The binder covers a surface of the Arm DNA-binding domain-containing protein from Tateyamaria sp. where a helix lies beside a set of strands, forming a hydrophobic patch bordered by charged side chains. Every structure and outcome described here comes from computation, and none has been measured.

Target sequence: MALHKLTDAKARNFKGTGKIGDGGGLWLVSQESGAKQWFARISIQGKRREIGLGGYPVVTLEMARRFALEARRVAKEGGEALFCCCSVNGGF

Starting sequence of the 66-residue minibinder: SPEERDALIIAAGLARALVKLGLPSKRAAIRHIKNLARQNFGKSPRLYRLAVREGRRVIDYHYRHQ

In silico complex, binder last:
């Protein structure tokens, strides 16, 4: 499985309309205006969803990778991790 | 509802990533989670508020236990 295909230089120099992938479902999407945004394709409850991770360059490549990883981790756990951190006070 | 559960999962995952990145303040993390919630759920005030609430909960927990 090819991961971490992008570099900071590739992300900076990617132009035009289209998208370029880092691997593992992480994509940088460029618009004609020059605006670039990070998206991750994540399976949640058996359905594929595309999740916006914020705009380049405020969201760096490293940040985008972390966002995608953690979102997948929580999605894989079926939401039960939500109760480990934040559900102590109300119910399950 | 399935839409609400998905919003909670997404918000929690993004918030966990934010706190692990070590942003300089809780305020910066909350501002970021609001931006992400607007990008992903901005068309639904209900889902937006739910996502922000969940993200804040994760962030508050992290900074309380540092």
């Amino acid at each position: 499985m090819a991961l971490h295909k992008l570099t900071d230089a590739k992300a900076r120099n990617f132009k035009g309309t289209g998208k370029i992938g880092d691997g593992g479902g992480l994509w940088l999407v460029s618009q004609e205006s020059g605006a670039k945004q990070w998206f991750a394709r994540i399976s949640i409850q058996g359905k594929r969803r595309e999740i916006g991770l914020g705009g380049y360059p405020v969201v760096t490549l490293e940040m985008a990778r972390r966002f995608a990883l953690e979102a997948r981790r929580v999605a894989k756990e079926g939401g039960e991790a939500l109760f480990c951190c934040c559900s102590v006070n109300g119910g399950f | 509802s399935p839409e609400e559960r998905d919003a909670l999962i997404i918000a929690a995952g993004l918030a966990r990533a934010l706190v692990k990145l070590g942003l300089p303040s809780k305020r910066a993390a909350i501002r970021h989670i609001k931006n992400l919630a607007r990008q992903n759920f901005g068309k639904s005030p209900r889902l937006y508020r739910l996502a922000v609430r969940e993200g804040r909960r994760v962030i508050d927990y992290h900074y309380r236990h540092q």

The binder's first helix lays Ile9 and Ile10 against target Ile44, and Leu14, Leu18 and Leu21 around target Phe67. Binder Asp6 forms a salt bridge with target Arg49, as do binder Arg16 and Lys20 with target Glu70. The second helix contributes Leu36, Gln39 and Asn40 along a target strand. All edits are made in the binder, and each trial is compared with the parent sequence, the best design up to that point.

The first trial changes isoleucine 10 to methionine, and the predicted loss is large. Ile10 rests against target Ile44 and Ile51, whereas with methionine the binder has no reliable placement. This hydrophobic spot may need a compact, branched side chain rather than a long, flexible one.

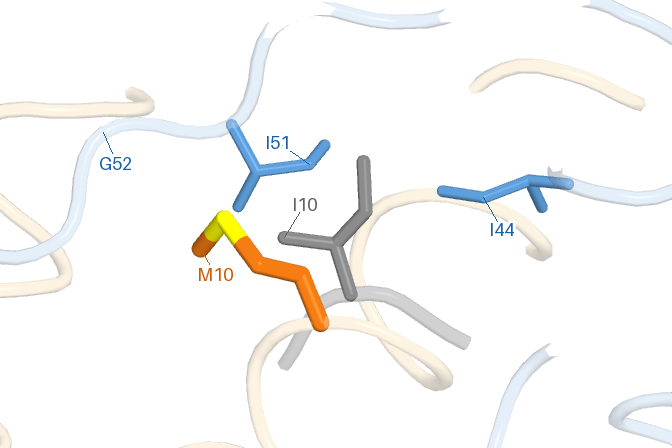
Isoleucine 10 to methionine near target Ile44, Ile51 and Gly52, with the old side chain gray, the new one orange and target residues blue. In every panel, a dashed line is a polar contact in that particular model; the description keeps to bonds found in a majority of the models.

Changing valine 58 to isoleucine, in the third helix, makes the modelled interaction stronger. Neither side chain holds a steady contact with the target, although binder Ile9 now reaches target Gln45. The extra carbon may adjust the binder's own packing, but the contacts offer little explanation. Ile58 joins the parent sequence.

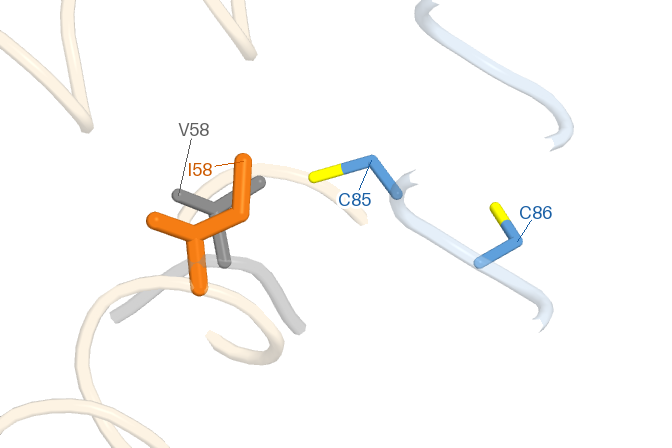
Valine 58 to isoleucine, with target Cys85 and Cys86.

The next trial pairs isoleucine 9 to phenylalanine with glycine 13 to arginine, and is expected to hurt. Ile9 sits among target Ile44, Gln45, Val74, Ala75 and Leu82, while Gly13 only grazes target Glu70, Ala71 and Val74. The edited binder lies differently, with Phe9 on target Val58 and Arg13 on target Gly54. Either enlargement could be what displaces it.

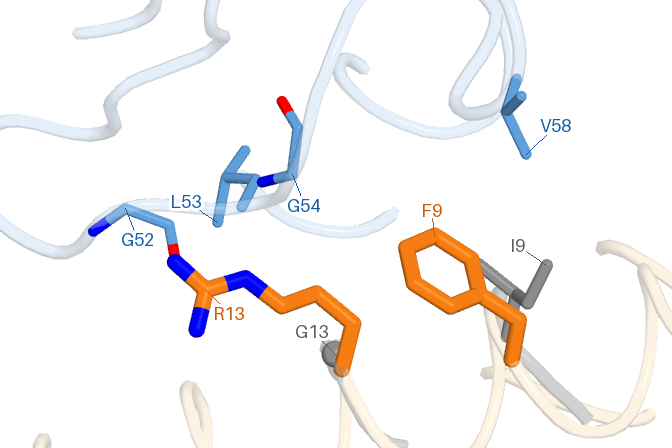
Isoleucine 9 to phenylalanine and glycine 13 to arginine, with the old binder laid onto the new pose beside target Gly52, Leu53, Gly54 and Val58.

With glycine 13 to phenylalanine, the modelled interaction gets weaker. The ring reaches target Ile42, Ile44, Ile51, Ala71, Val74 and Ala75, but binder Ile9 loses its hold on the last two, and binder Arg5 leaves target Gln45. The added bulk seems to compete with existing packing, so a well-surrounded new side chain need not be an improvement.

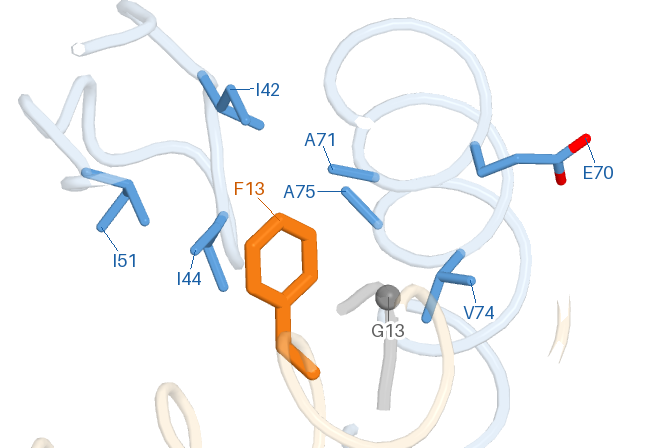
Glycine 13 to phenylalanine among target Ile42, Ile44, Ile51, Ala71, Val74 and Ala75.

Alanine 17 to glycine brings a predicted gain. The alanine methyl group presses on target Arg66, Phe67 and Glu70. Glycine hardly meets them, while binder Lys20 gains contact with target Arg66. Glycine usually costs helix stability, but here it may let the two helices settle closer together. The edit is carried forward.

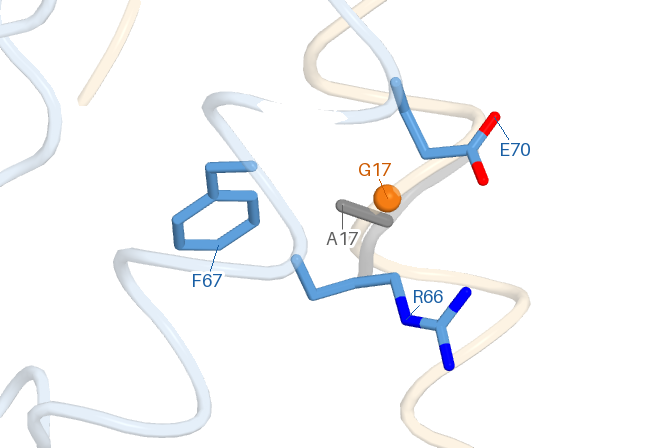
Alanine 17 to glycine opposite target Arg66, Phe67 and Glu70.

Together, alanine 12 to tyrosine and glutamate 54 to phenylalanine are predicted to be tolerated, with no clear change. Tyr12 keeps the alanine's contact with target Val74 and extends to target Ala81 and Cys85. Position 54, on the third helix and previously without a steady partner, now meets target Leu82, Cys85 and Cys86, while binder Asp6 stops packing against target Arg49. The parent sequence stays as it is.

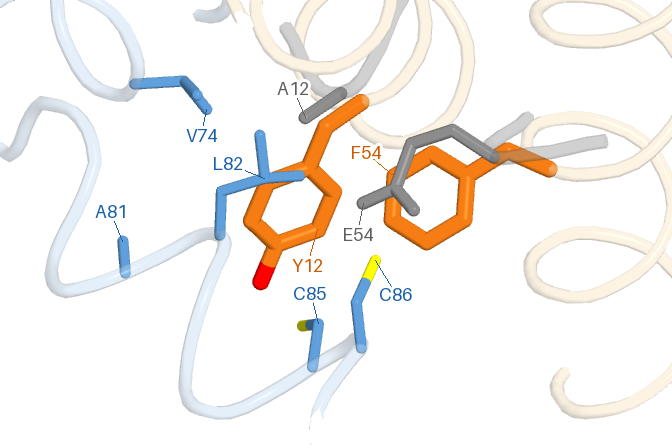
Alanine 12 to tyrosine and glutamate 54 to phenylalanine, with target Val74, Ala81, Leu82, Cys85 and Cys86.

Glycine 13 to arginine, on its own, is predicted to be severely damaging. The binder shifts to another pose, where Arg13 hydrogen-bonds to the backbone of target Gly52 and lies against target Leu53. Since both an aromatic and a charged replacement fare poorly, the original site probably lacks room for a large side chain.

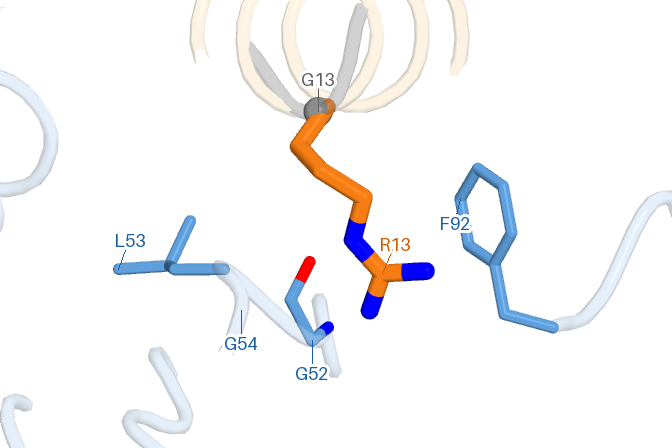
Glycine 13 to arginine, with the old binder laid onto the new pose near target Gly52, Leu53 and Gly54.

Combining arginine 5 to glutamate with alanine 12 to tyrosine is predicted to be advantageous. Arg5 hydrogen-bonds to target Gln45, whereas Glu5 only brushes target Gln45 and Phe83. Tyr12 spans target Val74 and Leu82, covering more hydrophobic surface than alanine can, and glutamate near the start of a helix may stabilize it. Neither edit is isolated, so the credit belongs to the pair, and both enter the parent sequence.

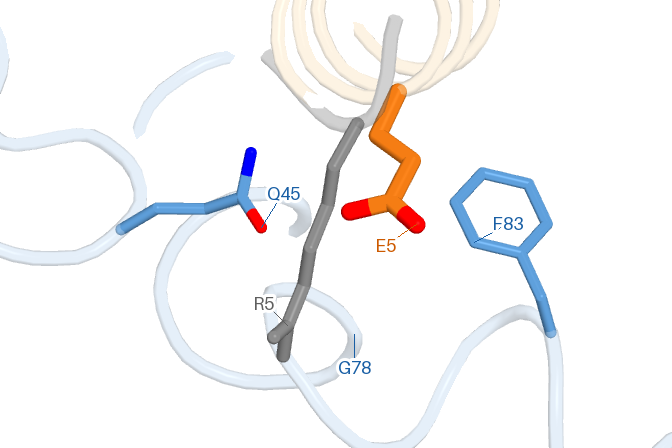
Arginine 5 to glutamate, with target Gln45, Gly78 and Phe83.

Proline 2 to glutamate, made alongside leucine 18 to valine, gives a large predicted loss. Glu2 forms a salt bridge with target Lys47, where proline merely skims target Gln45, and Val18 still touches target Phe67. However, binder Asp6 loses its hydrogen bond to target Gln45, and binder Ile9 comes away from target Val74 and Ala75. The new charge pair apparently cannot offset a loosened first helix.

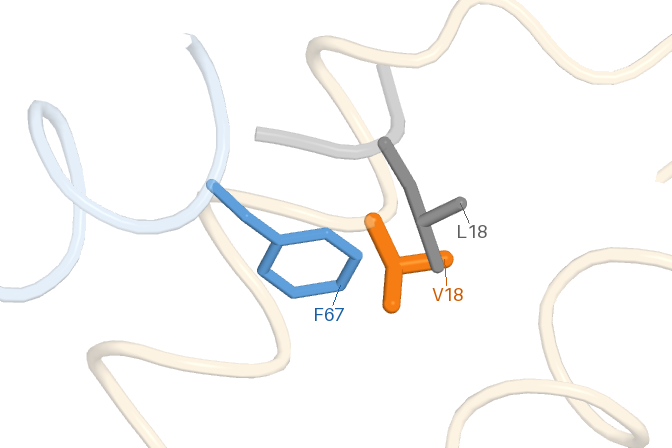
Leucine 18 to valine beside target Phe67.

Leucine 21 to tyrosine makes the modelled interaction much weaker. Leucine nestles among target Met63, Arg66 and Phe67, while tyrosine retains only a glancing contact with target Arg66. Farther along the helix, binder Asp6 and Arg16 also lose contacts, suggesting that the ring does not fit and disturbs the seating of the whole helix.

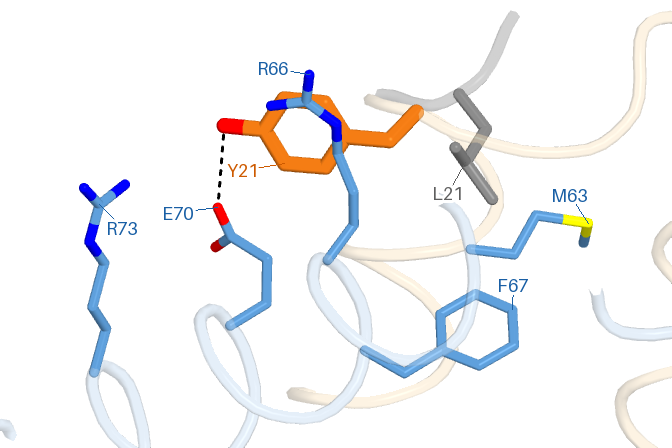
Leucine 21 to tyrosine near target Met63, Arg66 and Phe67.

In the second helix, isoleucine 33 to phenylalanine is expected to hurt badly. Neither residue has a steady target contact, and binder Leu14 even gains one with target Ile51. The interface does not account for the result, though the larger ring may crowd the binder's core.

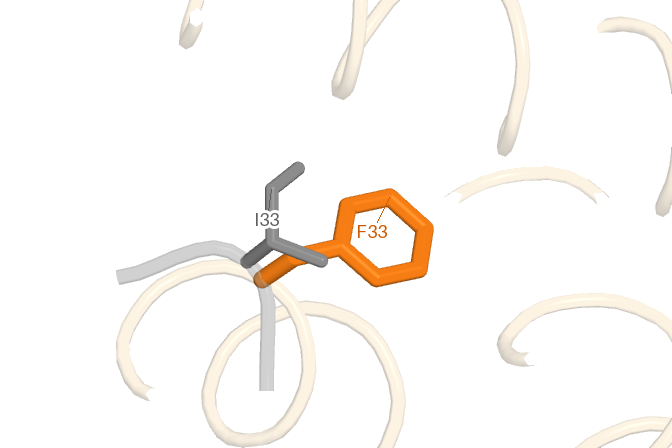
Isoleucine 33 to phenylalanine, with no target residue close enough to be drawn.

Leucine 18 to valine, now alone, carries a heavy predicted loss. Valine still meets target Phe67, but binder Leu14 no longer does, binder Ile9 leaves target Ala75, and the hydrogen bond from binder Asp6 to target Gln45 disappears. Shorter and less suited to a helix, valine probably shifts the surrounding packing. This edit could by itself explain the earlier result with Glu2.

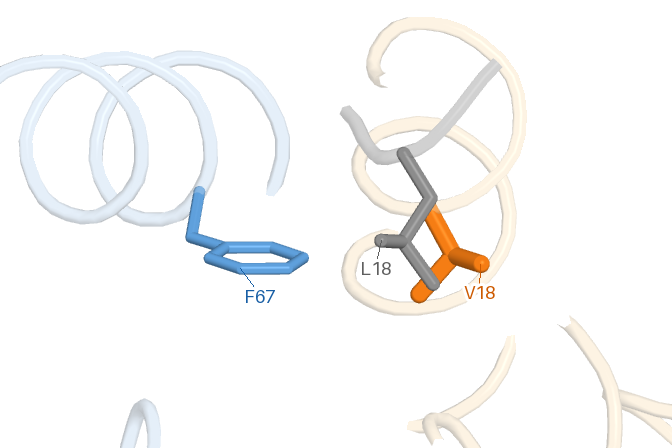
Leucine 18 to valine, with target Phe67.

After leucine 36 to tyrosine, the modelled interaction becomes far weaker. Leu36 lies against target Leu53 and Phe67, and with tyrosine no dependable arrangement of the complex emerges. A rigid ring bearing a hydroxyl group is probably too large or too polar for this space.

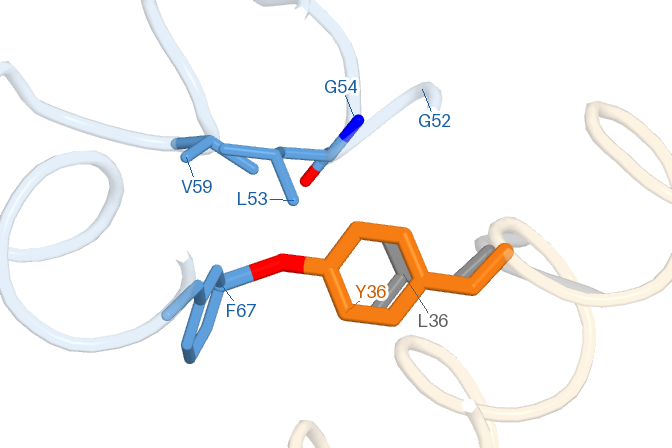
Leucine 36 to tyrosine near target Gly52, Leu53, Gly54, Val59 and Phe67.

Glutamate 54 to phenylalanine alone leaves the predicted interaction essentially unchanged. The ring finds target Leu82 and Cys86, where glutamate has no steady partner, but packing is lost between binder Asp6 and target Arg49 and between binder Arg16 and target Val74. These shifts may cancel, and the edit is not kept.

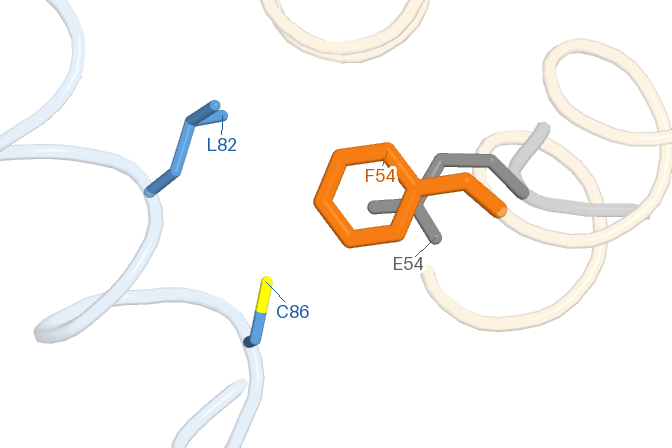
Glutamate 54 to phenylalanine beside target Leu82 and Cys86.

Leucine 21 to serine together with glutamate 54 to phenylalanine yields neither a predicted gain nor a loss, and is not carried forward. Serine scarcely reaches target Met63, Arg66 and Phe67, the leucine's partners, while Phe54 rests on target Leu82. Unless Phe54 is compensating, position 21 accepts shrinkage, which suggests that tyrosine's problem there is bulk more than the loss of leucine's contacts.

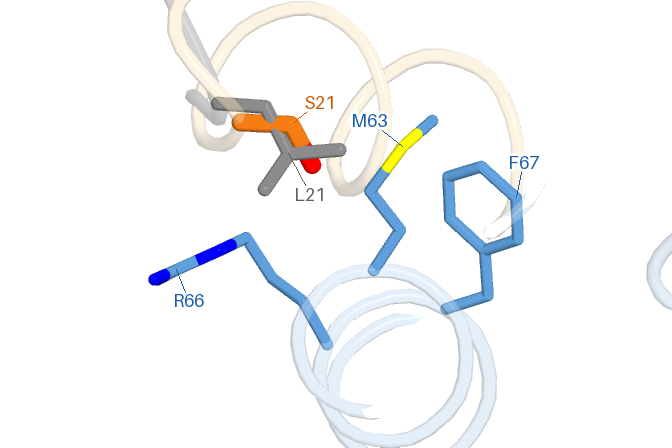
Leucine 21 to serine opposite target Met63, Arg66 and Phe67.

Alanine 7 to valine with glutamate 54 to phenylalanine is expected neither to help nor to hurt. Position 7 makes no lasting target contact in either form. Phe54 meets target Leu82, Cys85 and Phe92, but binder Asp6 again gives up its packing on target Arg49. Covering this outlying patch seems to add little overall, and the parent sequence stands.

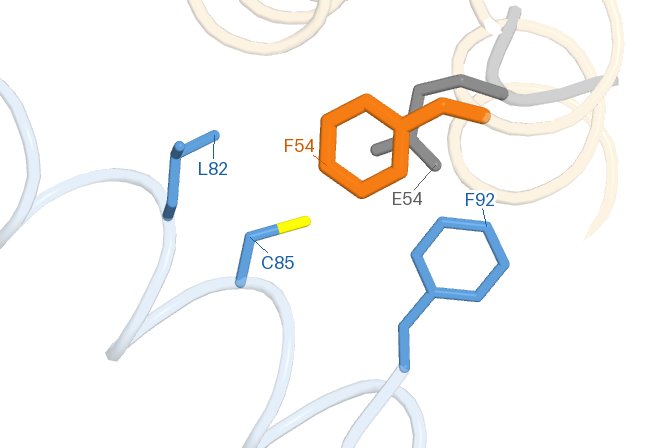
Glutamate 54 to phenylalanine with target Leu82, Cys85 and Phe92.

Histidine 32 to leucine and tyrosine 48 to phenylalanine are jointly predicted to be tolerated, without a clear benefit. In the second helix, His32 touches target Met63, whereas Leu32 touches target Phe67, apparently an even exchange. Position 48 has no steady target contact with or without its hydroxyl group. Neither edit is retained.

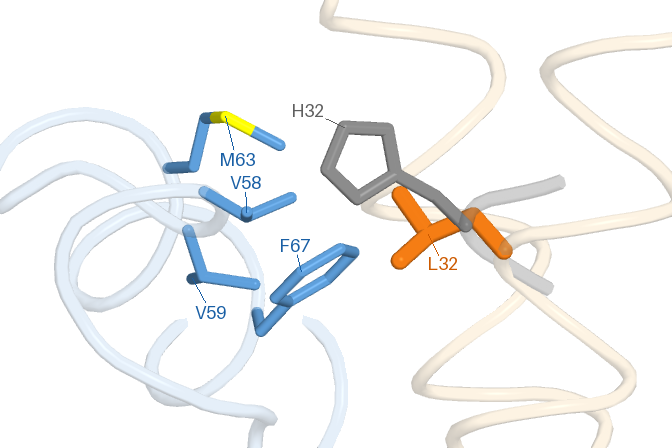
Histidine 32 to leucine near target Val58, Val59, Met63 and Phe67.

The best design overall therefore carries valine 58 to isoleucine, alanine 17 to glycine, arginine 5 to glutamate and alanine 12 to tyrosine. Its modelled interaction is much stronger than that of the starting design, and its interface is predicted with confidence.

Final sequence: SPEEEDALIIAYGLARGLVKLGLPSKRAAIRHIKNLARQNFGKSPRLYRLAVREGRRIIDYHYRHQ

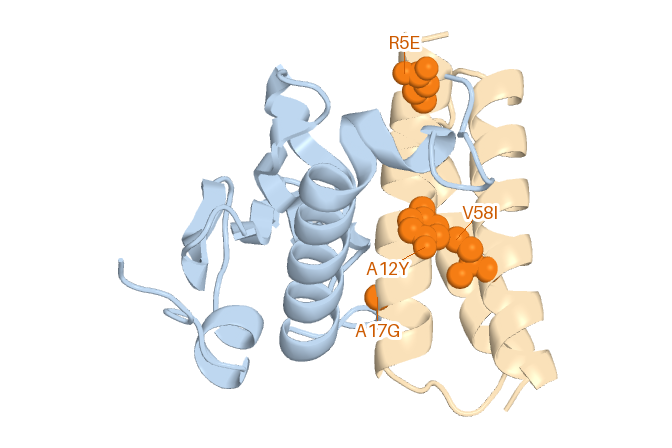
The whole final complex, with the target pale blue, the binder pale orange and the side chains that differ from the start as orange spheres.

Against this target, the predictions favor aliphatic side chains of closely matched size. Binder Ile9 and Ile10 cover the patch around target Ile44, Ile51 and Val74, while binder Leu14, Leu18 and Leu36 surround target Phe67. Glycine is preferred at binder positions 13 and 17, where the helices approach closely. Binder Tyr12 over target Val74 and Leu82 is favored in combination with Glu5, and isoleucine is favored at binder position 58.

Polar contacts frame this core, although no trial tests them directly. Binder Asp6 pairs with target Gln45 and Arg49, binder Arg16 with target Glu70 and Glu77, and binder Lys20 with target Glu70, while binder Gln39 and Asn40 hydrogen-bond to the backbone of the target strand. The predictions argue against methionine at binder position 10, valine at 18, large side chains at 13, and aromatic rings at 21, 33 and 36, and they show no net reward for phenylalanine at 54.